Mutations in a minibinder against HxsD

The target is the His-Xaa-Ser system protein HxsD from Gammaproteobacteria.

Target sequence: MTWPVTLKLDSAAYPLSVVQRAAYSLADTVTIQVGIEANQISLTAHPAESRLTLSPEQAHSLILEHLNDFALRDHIHRETAGLREVLARAALAGCGISQ

Starting minibinder sequence: SKLEEAQAELLEVFAANKEAQELLEKNLQAFLYLVDDFFDLVAEEAGRSEEEQAKDKKFAKKIKKEIKEAFAAGELPVDAKKILLELVKHVMQ

Here is the predicted structure of the unmutated complex.
């Protein structure tokens, strides 16, 4: 595997927002360019200026790890919305704010 | 009390959502993400002072450690209800 590291993603499995958050989370390690073409999202990655000893294989693993992490976080966020609403109301009640 | 009412509502919502139950009881990372999402929401929406936000961060680290220890103990499913009740108590104090 050589630089740049490239990935092509199904936008249904990895929505653009998930990809953008993953790319942002890695900005100190890799510089990621995100492209959109039809129903595909493409990632092109180069080592960040301070990380020129990073191998392409390590970058590929990190990118996949972060993509899957943010996809899971997005799923959890959606599935636990009801619990979060109860907790948020409790926090507001604790501050003496009531409506 | 308002604490008891909030805790009862939380348990009712938890019991009604089987997918959320399964995620939180069986997936360490899912539970850690709920804690992060919750405190992000509190920071943005509940008008917490800088001091309150510092206490929230300290508590979030403590509760995440408790969650990690519960999963490491190997007693699955994890008692997610206990931890959720602690979250309610913290934010109402």
């Amino acid at each position: 595997m050589t630089w740049p590291v490239t990935l092509k993603l199904d936008s249904a499995a990895y929505p653009l927002s998930v990809v953008q958050r993953a790319a942002y989370s890695l900005a100190d390690t890799v510089t990621i360019q995100v492209g959109i073409e039809a129903n595909q999202i493409s990632l092109t990655a180069h080592p960040a200026e301070s990380r020129l000893t990073l191998s392409p294989e390590q970058a590929h693993s990190l990118i996949l790890e972060h993509l899957n992490d943010f996809a899971l976080r997005d799923h959890i966020h959606r599935e636990t919305a009801g619990l979060r609403e109860v907790l948020a109301r409790a926090a507001l009640a604790g501050c003496g704010i009531s409506q | 009390s308002k604490l008891e009412e909030a805790q009862a509502e939380l348990l009712e919502v938890f019991a009604a959502n089987k997918e959320a139950q399964e995620l939180l009881e069986k997936n360490l990372q899912a539970f850690l993400y709920l804690v992060d999402d919750f405190f992000d929401l509190v920071a943005e929406e509940a008008g917490r002072s800088e001091e309150e936000q510092a206490k929230d961060k300290k508590f979030a680290k403590k509760i995440k450690k408790e969650i990690k220890e519960a999963f490491a103990a190997g007693e699955l499913p994890v008692d997610a209800k206990k931890i959720l009740l602690e979250l309610v108590k913290h934010v109402m104090q």

All structures and binding changes described here are computed predictions, not laboratory measurements.

1. A30G, in helix 3 of the binder, is predicted to boost binding over the starting design. Ala30 rests against target Ile76, whereas Gly30 only grazes that residue and target Leu72. Farther along the helix, binder Ala46 gains a contact with target Leu92. Binder Val13 leaves target Val86, and binder Glu19 no longer sits close to the like charge of target Glu79. Glycine usually costs helix stability, but removing the methyl group may let this helix settle better against the target. The mutant becomes the reference, the best design so far, on which further mutations are made and against which they are compared.

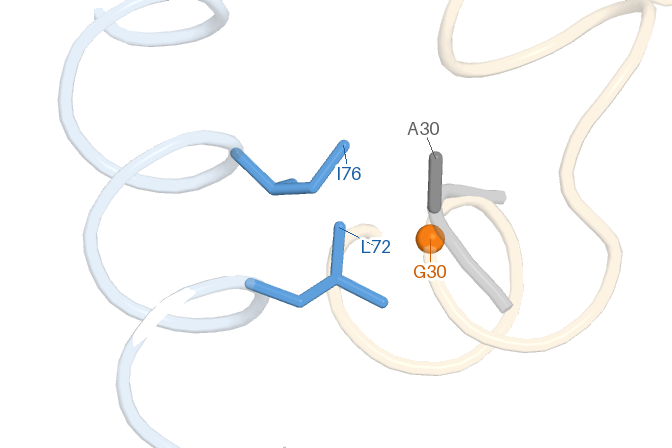
A30G beside target Leu72 and Ile76, with the old side chain in gray, the new residue in orange and target residues in blue. In every panel, a dashed line is a polar contact in that particular model; the text goes by what most predictions agree on, which may be fewer bonds.

2. With L23Y, in binder helix 2, predicted affinity falls. Tyr23 keeps the leucine's contacts with target His75, Ile76 and Glu79 and adds Thr80. Some packing is gained elsewhere, but binder Leu10 leaves target Leu83, and hydrogen bonds are lost from binder Asn17 to the target Glu79 backbone and from binder Glu19 to target His75. The larger ring may gain its contact by displacing these polar neighbors. Leu23 is kept.

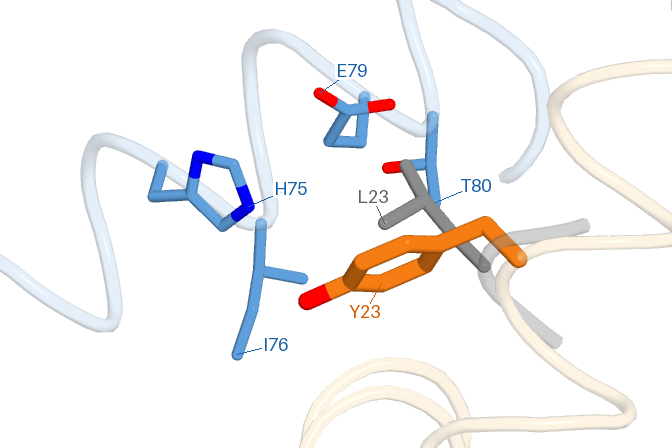
L23Y with target His75, Ile76, Glu79 and Thr80, the old binder superimposed on the new pose.

3. L10Y, in binder helix 1, is predicted to diminish binding sharply. In the reference, Leu10 lies against a hydrophobic patch formed by target Leu83, Val86 and Leu87. The mutant cannot be placed reliably on the target, so its contacts are unknown. A bulky ring ending in a hydroxyl plausibly suits this aliphatic patch poorly, and the mutation is dropped.

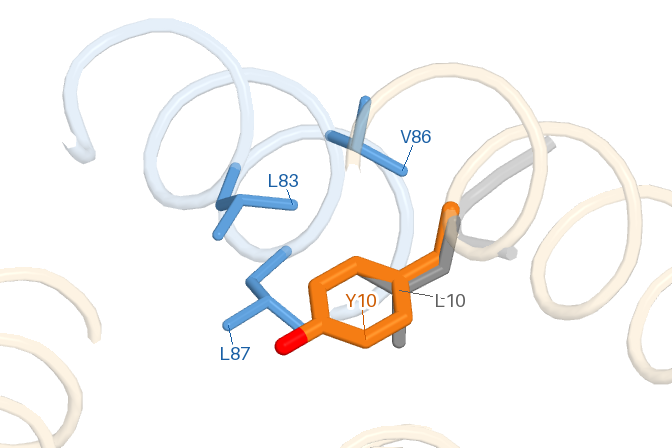
L10Y with target Leu83, Val86 and Leu87.

4. Predicted affinity decreases steeply with L84F, in binder helix 5. Leu84 makes only marginal contact with target Leu87, and no dependable binding arrangement emerges for the mutant. So small a contact does not explain so large an effect, although disturbed packing within the binder is one possibility. The reference stands.

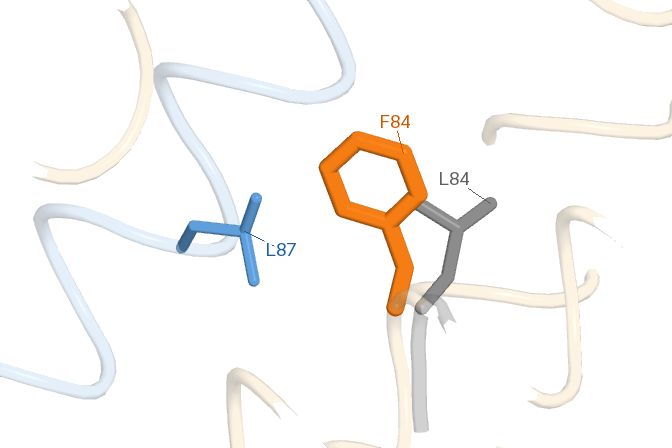
L84F near target Leu87, with the mutant superimposed on the earlier design's pose.

5. L34F+L41F, both in binder helix 3, is predicted to boost binding. Leu34 contacts target Thr80, while Phe34 also reaches Leu83 and Arg84. Leu41 contacts target Arg84 and Ala88, and Phe41 adds Glu85 and Arg89. The binder shifts, gaining some contacts and losing others, including the salt bridge from its Glu9 to target Arg89. The rings probably help by covering more of the target helix, including the nonpolar stems of its charged side chains, but their contributions cannot be separated. Both mutations enter the reference.

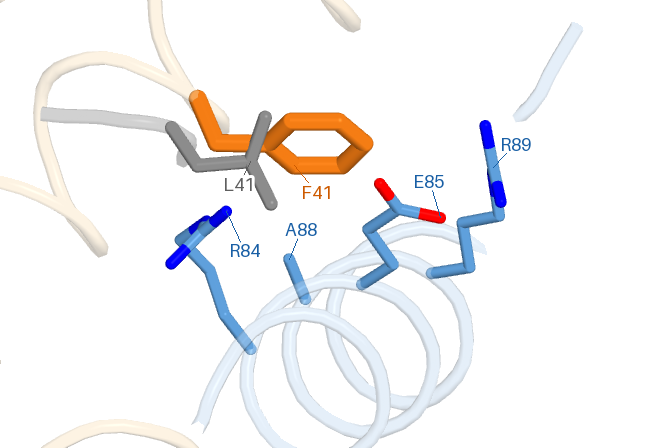
L41F with target Arg84, Glu85, Ala88 and Arg89.

6. K68R, in binder helix 4, leaves predicted affinity essentially unchanged. Neither lysine nor arginine has a persistent target contact here, and the exchange preserves the positive charge, so the interface probably experiences little difference. It is not carried forward.

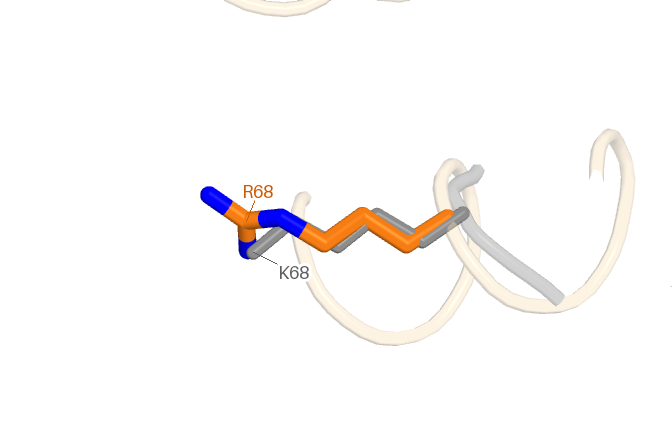
K68R, with no target residue near enough to be drawn.

7. For G30W+L84Y, in binder helices 3 and 5, predicted affinity decreases. Trp30 presses against target Leu72 and Ile76, which glycine hardly reaches, and Tyr84 adds target Leu83 to the leucine's contact with target Leu87. However, binder Gln29 and Tyr33 both lose their contact with target Leu72. The tryptophan may prop this end of helix 3 away from the target, though either mutation could be responsible for the decline. Neither is retained.

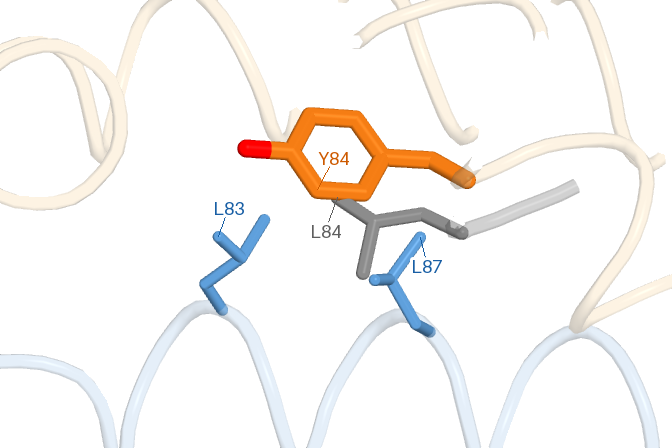
L84Y with target Leu83 and Leu87.

8. N17M+G30F, in the loop after binder helix 1 and in helix 3, is predicted to diminish binding. In this reference, Asn17 contacts target Leu83 and hydrogen-bonds to its backbone. Met17 gives up that bond and lies against target Gly82, Leu83 and Val86. Phe30 contacts target Leu72 and Ile76, and binder Gln29 and Tyr33 again come away from Leu72. The cost could arise from the missing hydrogen bond, crowding at position 30, or both. The reference is unchanged.

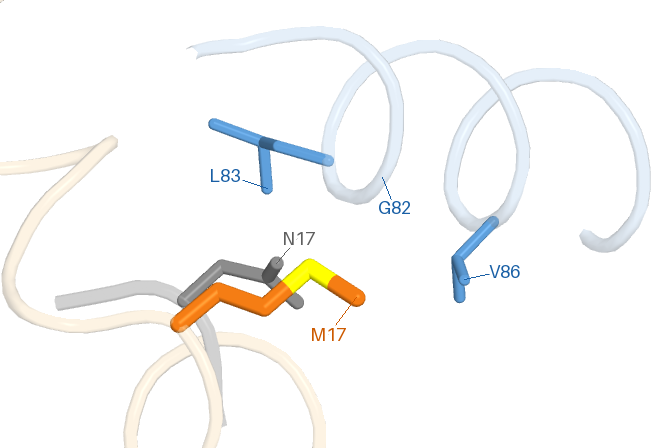
N17M with target Gly82, Leu83 and Val86.

9. Predicted affinity rises with F38A, in binder helix 3. Phe38 sits against target Leu87 and Ala88, whereas Ala38 only brushes target Arg84 and Leu87. The binder repositions: its Glu9 regains target Val86 and the salt bridge to Arg89, and its Leu10 returns to target Leu83. In exchange, binder Val13, Ala20 and Phe34 lose contact with target Val86, Thr80 and Arg84, respectively. Position 38 lies between Phe34 and Phe41 on the same helical face, so removing the middle ring may relieve crowding. This mutant becomes the reference.

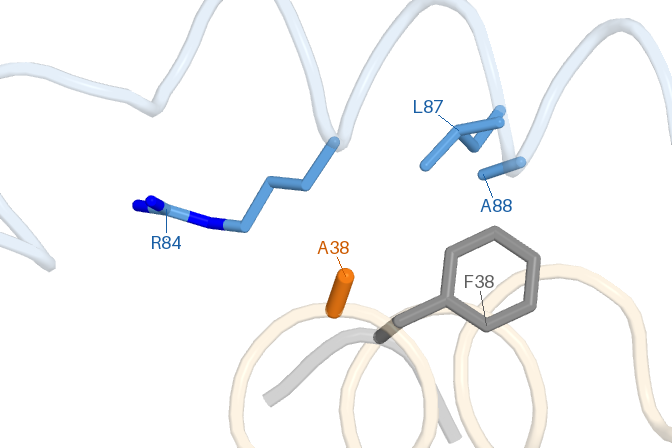
F38A with target Arg84, Leu87 and Ala88.

10. G30F, now made alone, is predicted to diminish binding. The ring turns glycine's glancing approach to target Leu72 and Ile76 into full contact, but binder Gln29 loses target Leu72 and binder Glu19 no longer packs against target His75. This isolates a cost of bulk at position 30 and suggests that the large residues there contributed to the declines of mutants 7 and 8. Gly30 stays.

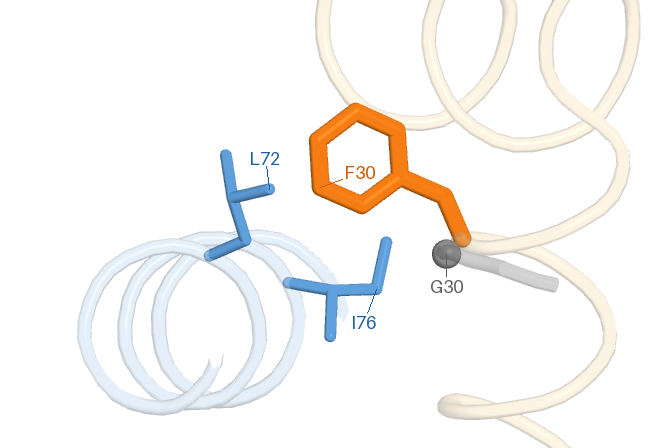
G30F with target Leu72 and Ile76.

11. Predicted affinity holds steady with E19S, in binder helix 2. Glu19 hydrogen-bonds to target His75 and contacts both His75 and Glu79. The shorter serine loses the histidine but forms a hydrogen bond to target Glu79. One polar interaction appears to substitute for another, and the reference keeps Glu19.

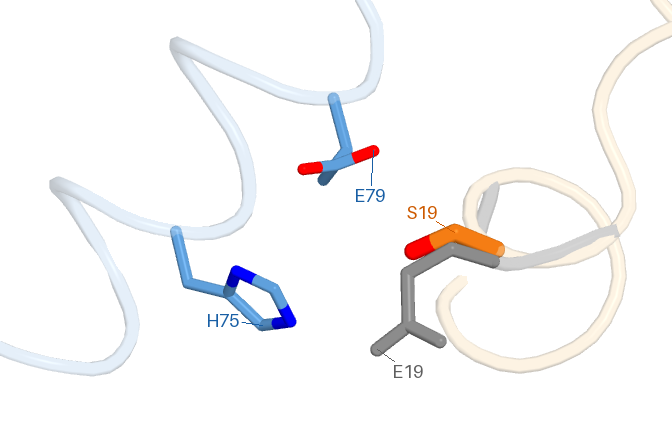
E19S with target His75 and Glu79.

12. N17Y, in the loop between binder helices 1 and 2, has little effect on predicted binding. Asn17 now hydrogen-bonds to the backbone of target Glu79, while Tyr17 finds no lasting partner on the target. That bond therefore seems dispensable in this reference. The mutation is not adopted.

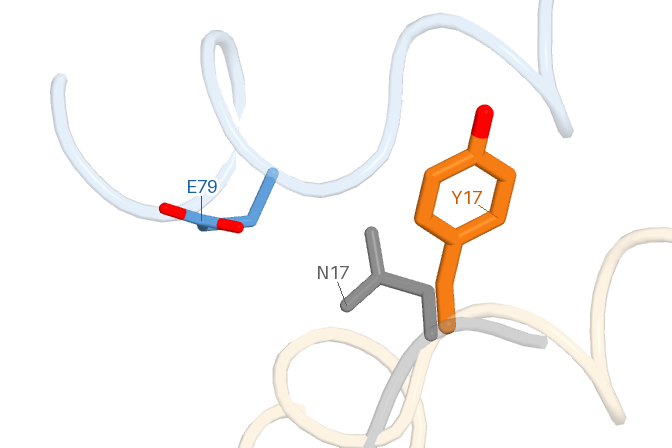
N17Y with target Glu79.

13. With D37Q, in binder helix 3, predicted affinity stays about level. Asp37 contacts and hydrogen-bonds to target His77 and forms a salt bridge with target Arg84. Neutral Gln37 loses the salt bridge, but remains against His77 and hydrogen-bonds to the target backbone at Arg73 and His77. Binder Asn17 also gains a hydrogen bond to target Glu79. The new bonds may offset the lost charge pair. Asp37 is retained.

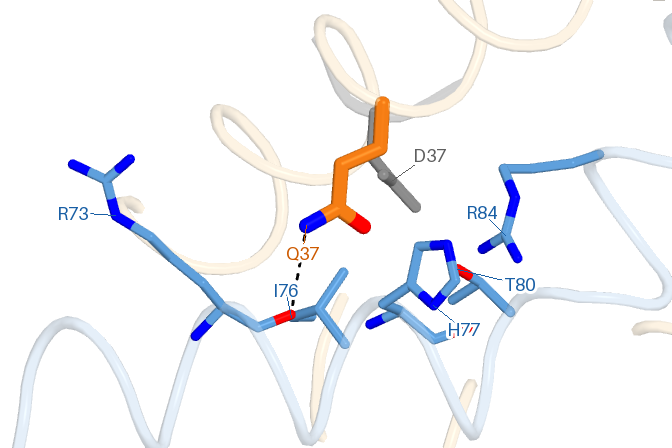
D37Q with target Arg73, Ile76, His77, Thr80 and Arg84.

14. A46L, near the end of binder helix 3, is predicted neither to boost nor to diminish binding appreciably. Ala46 touches target Leu92, whereas Leu46 lies against target Ala88 and Ala91. The larger side chain apparently trades one nonpolar patch for another of similar value, and the reference keeps alanine.

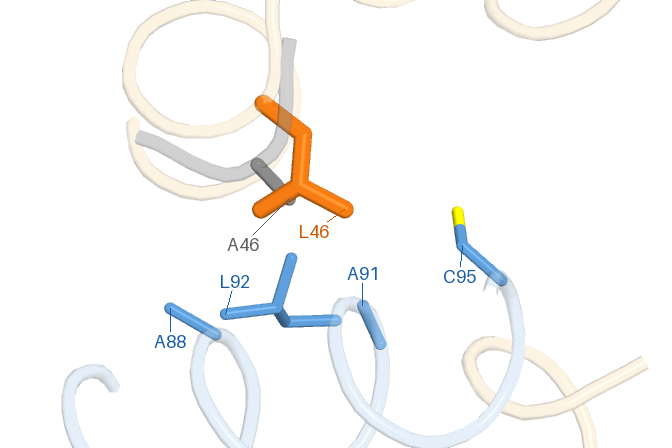
A46L with target Ala88, Ala91, Leu92 and Cys95.

15. Predicted affinity falls sharply with L10K+F34D, in binder helices 1 and 3. In the reference, Leu10 contacts target Leu83 and Val86, and Phe34 contacts target Thr80 and Leu83. The modelled complex of the mutant is too uncertain for contacts to be assigned. Both mutations put a charge at a largely nonpolar site, where shedding bound water would be costly. This is a likely cause, although the effect cannot be attributed to either one alone. Both are discarded.

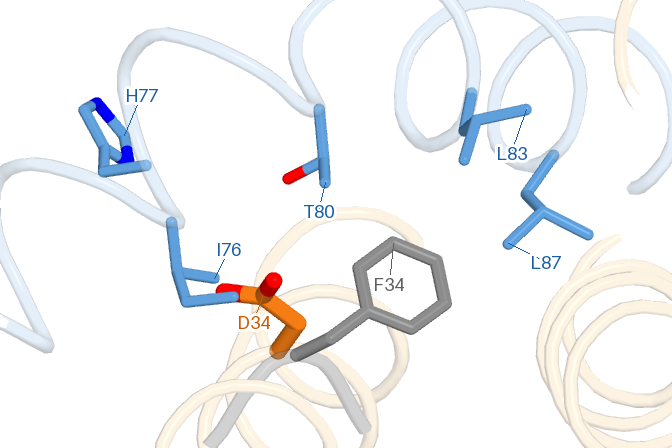
F34D with target Ile76, His77, Thr80, Leu83 and Leu87, the mutant superimposed on the earlier design's pose.

16. E19K+Y33R, in binder helices 2 and 3, is predicted to diminish binding. Lys19 still touches target Glu79 but lacks the glutamate's hydrogen bond to target His75. Tyr33 hydrogen-bonds to target Asp69 and lies against Asp69, Leu72 and Arg73, whereas Arg33 contacts target Ile76 and Arg73, bringing two positive charges together. Binder Gln29 also loses target Leu72, and the salt bridge from binder Asp37 to target Arg84 breaks. Repulsion and lost polar bonds may both contribute, and neither mutation is kept.

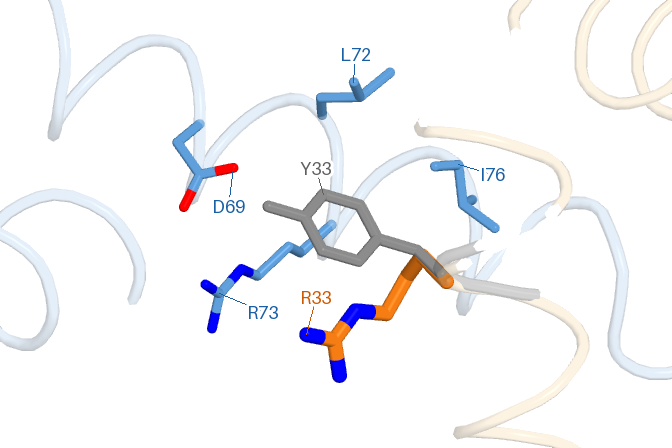
Y33R with target Asp69, Leu72, Arg73 and Ile76.

17. E9F+R48H, in binder helix 1 and the loop after helix 3, leaves predicted affinity much as it is. Phe9 preserves the contact with target Val86 but cannot form the glutamate's salt bridge to target Arg89. Arg48 only skims target Ala91, and His48 has no stable contact. Binder Glu45 gains a contact with target Ala88. The salt bridge appears to be either minor or compensated here, and the reference stands.

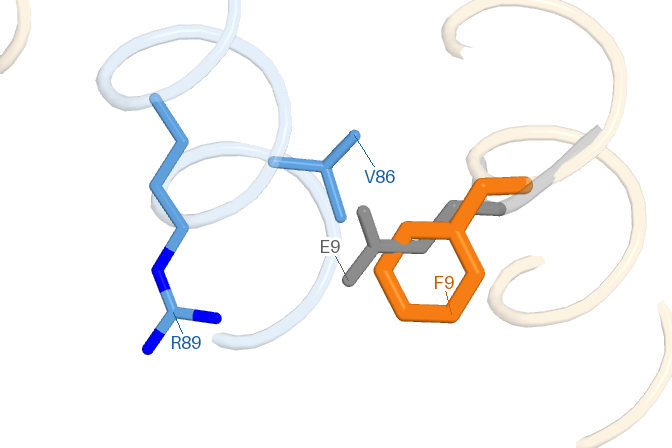
E9F with target Val86 and Arg89.

18. M92V, in binder helix 5, makes no appreciable difference to predicted binding. Methionine and valine both rest on target Ala90, which suggests that the shorter hydrophobic side chain is sufficient for this contact. Met92 remains.

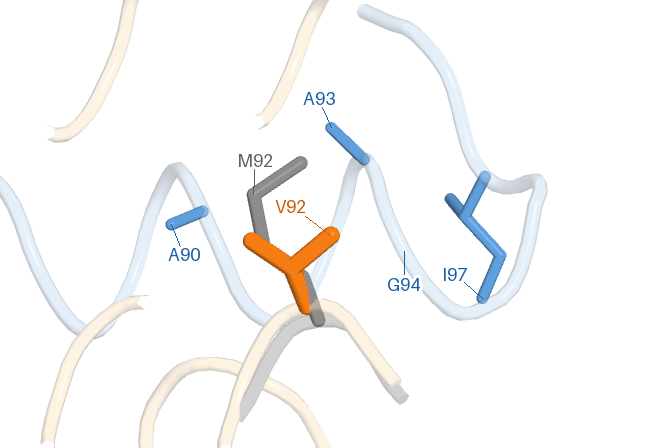
M92V with target Ala90, Ala93, Gly94 and Ile97.

The best design overall is mutant 9, which carries A30G+L34F+F38A+L41F. Its predicted affinity increases greatly over that of the starting design, and its interface is modelled with confidence.

Final sequence: SKLEEAQAELLEVFAANKEAQELLEKNLQGFLYFVDDAFDFVAEEAGRSEEEQAKDKKFAKKIKKEIKEAFAAGELPVDAKKILLELVKHVMQ

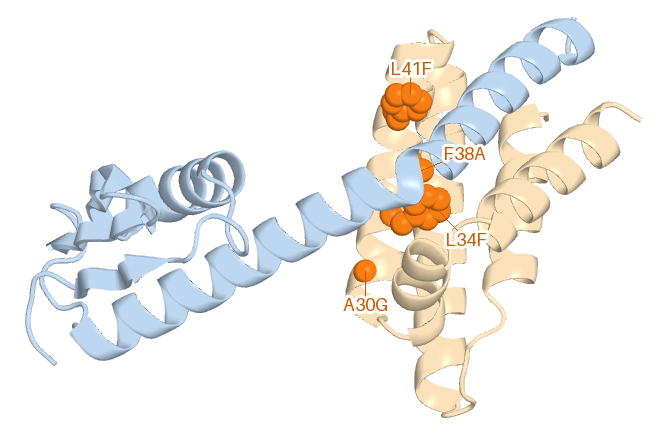
The final complex, with the target in pale blue, the binder in pale orange and the side chains that differ from the start as orange spheres.

The predictions favor a binder that covers the helical target surface from Asp69 to Leu92 with a mix of large and small side chains along helix 3. The preferred combination has phenylalanines at binder positions 34 and 41, tested only as a pair, against target Thr80, Leu83, Arg84, Glu85 and Ala88. It has alanine between them at position 38 and glycine at position 30, facing target Leu72 and Ile76. On binder helix 1, leucine is favored at position 10, against target Leu83 and Val86. Binder Val13, Phe14, Val42, Leu87, Val88 and Val91 supply further hydrophobic contacts, although no mutant tests them.

Toward the more polar end of the site, the predictions favor keeping binder Leu23 against target His75, Ile76 and Glu79. They also support binder Tyr33, which hydrogen-bonds to target Asp69, though that evidence comes from a double mutant. Binder positions 19 and 37 accept other hydrogen-bonding side chains (serine and glutamine, respectively), and positions 9, 17, 46, 48, 68 and 92 each tolerate at least one replacement with no clear gain.

The predictions disfavor aromatic residues at binder positions 10, 23 and 30, and phenylalanine at position 84. On the evidence of paired mutations, they also disfavor charges at positions 10 and 34, and positive residues at positions 19 and 33, the latter beside target Arg73. Overall, they favor added bulk only where the rest of the binder can stay well seated, since a side chain that touches more of the target can still lower predicted affinity.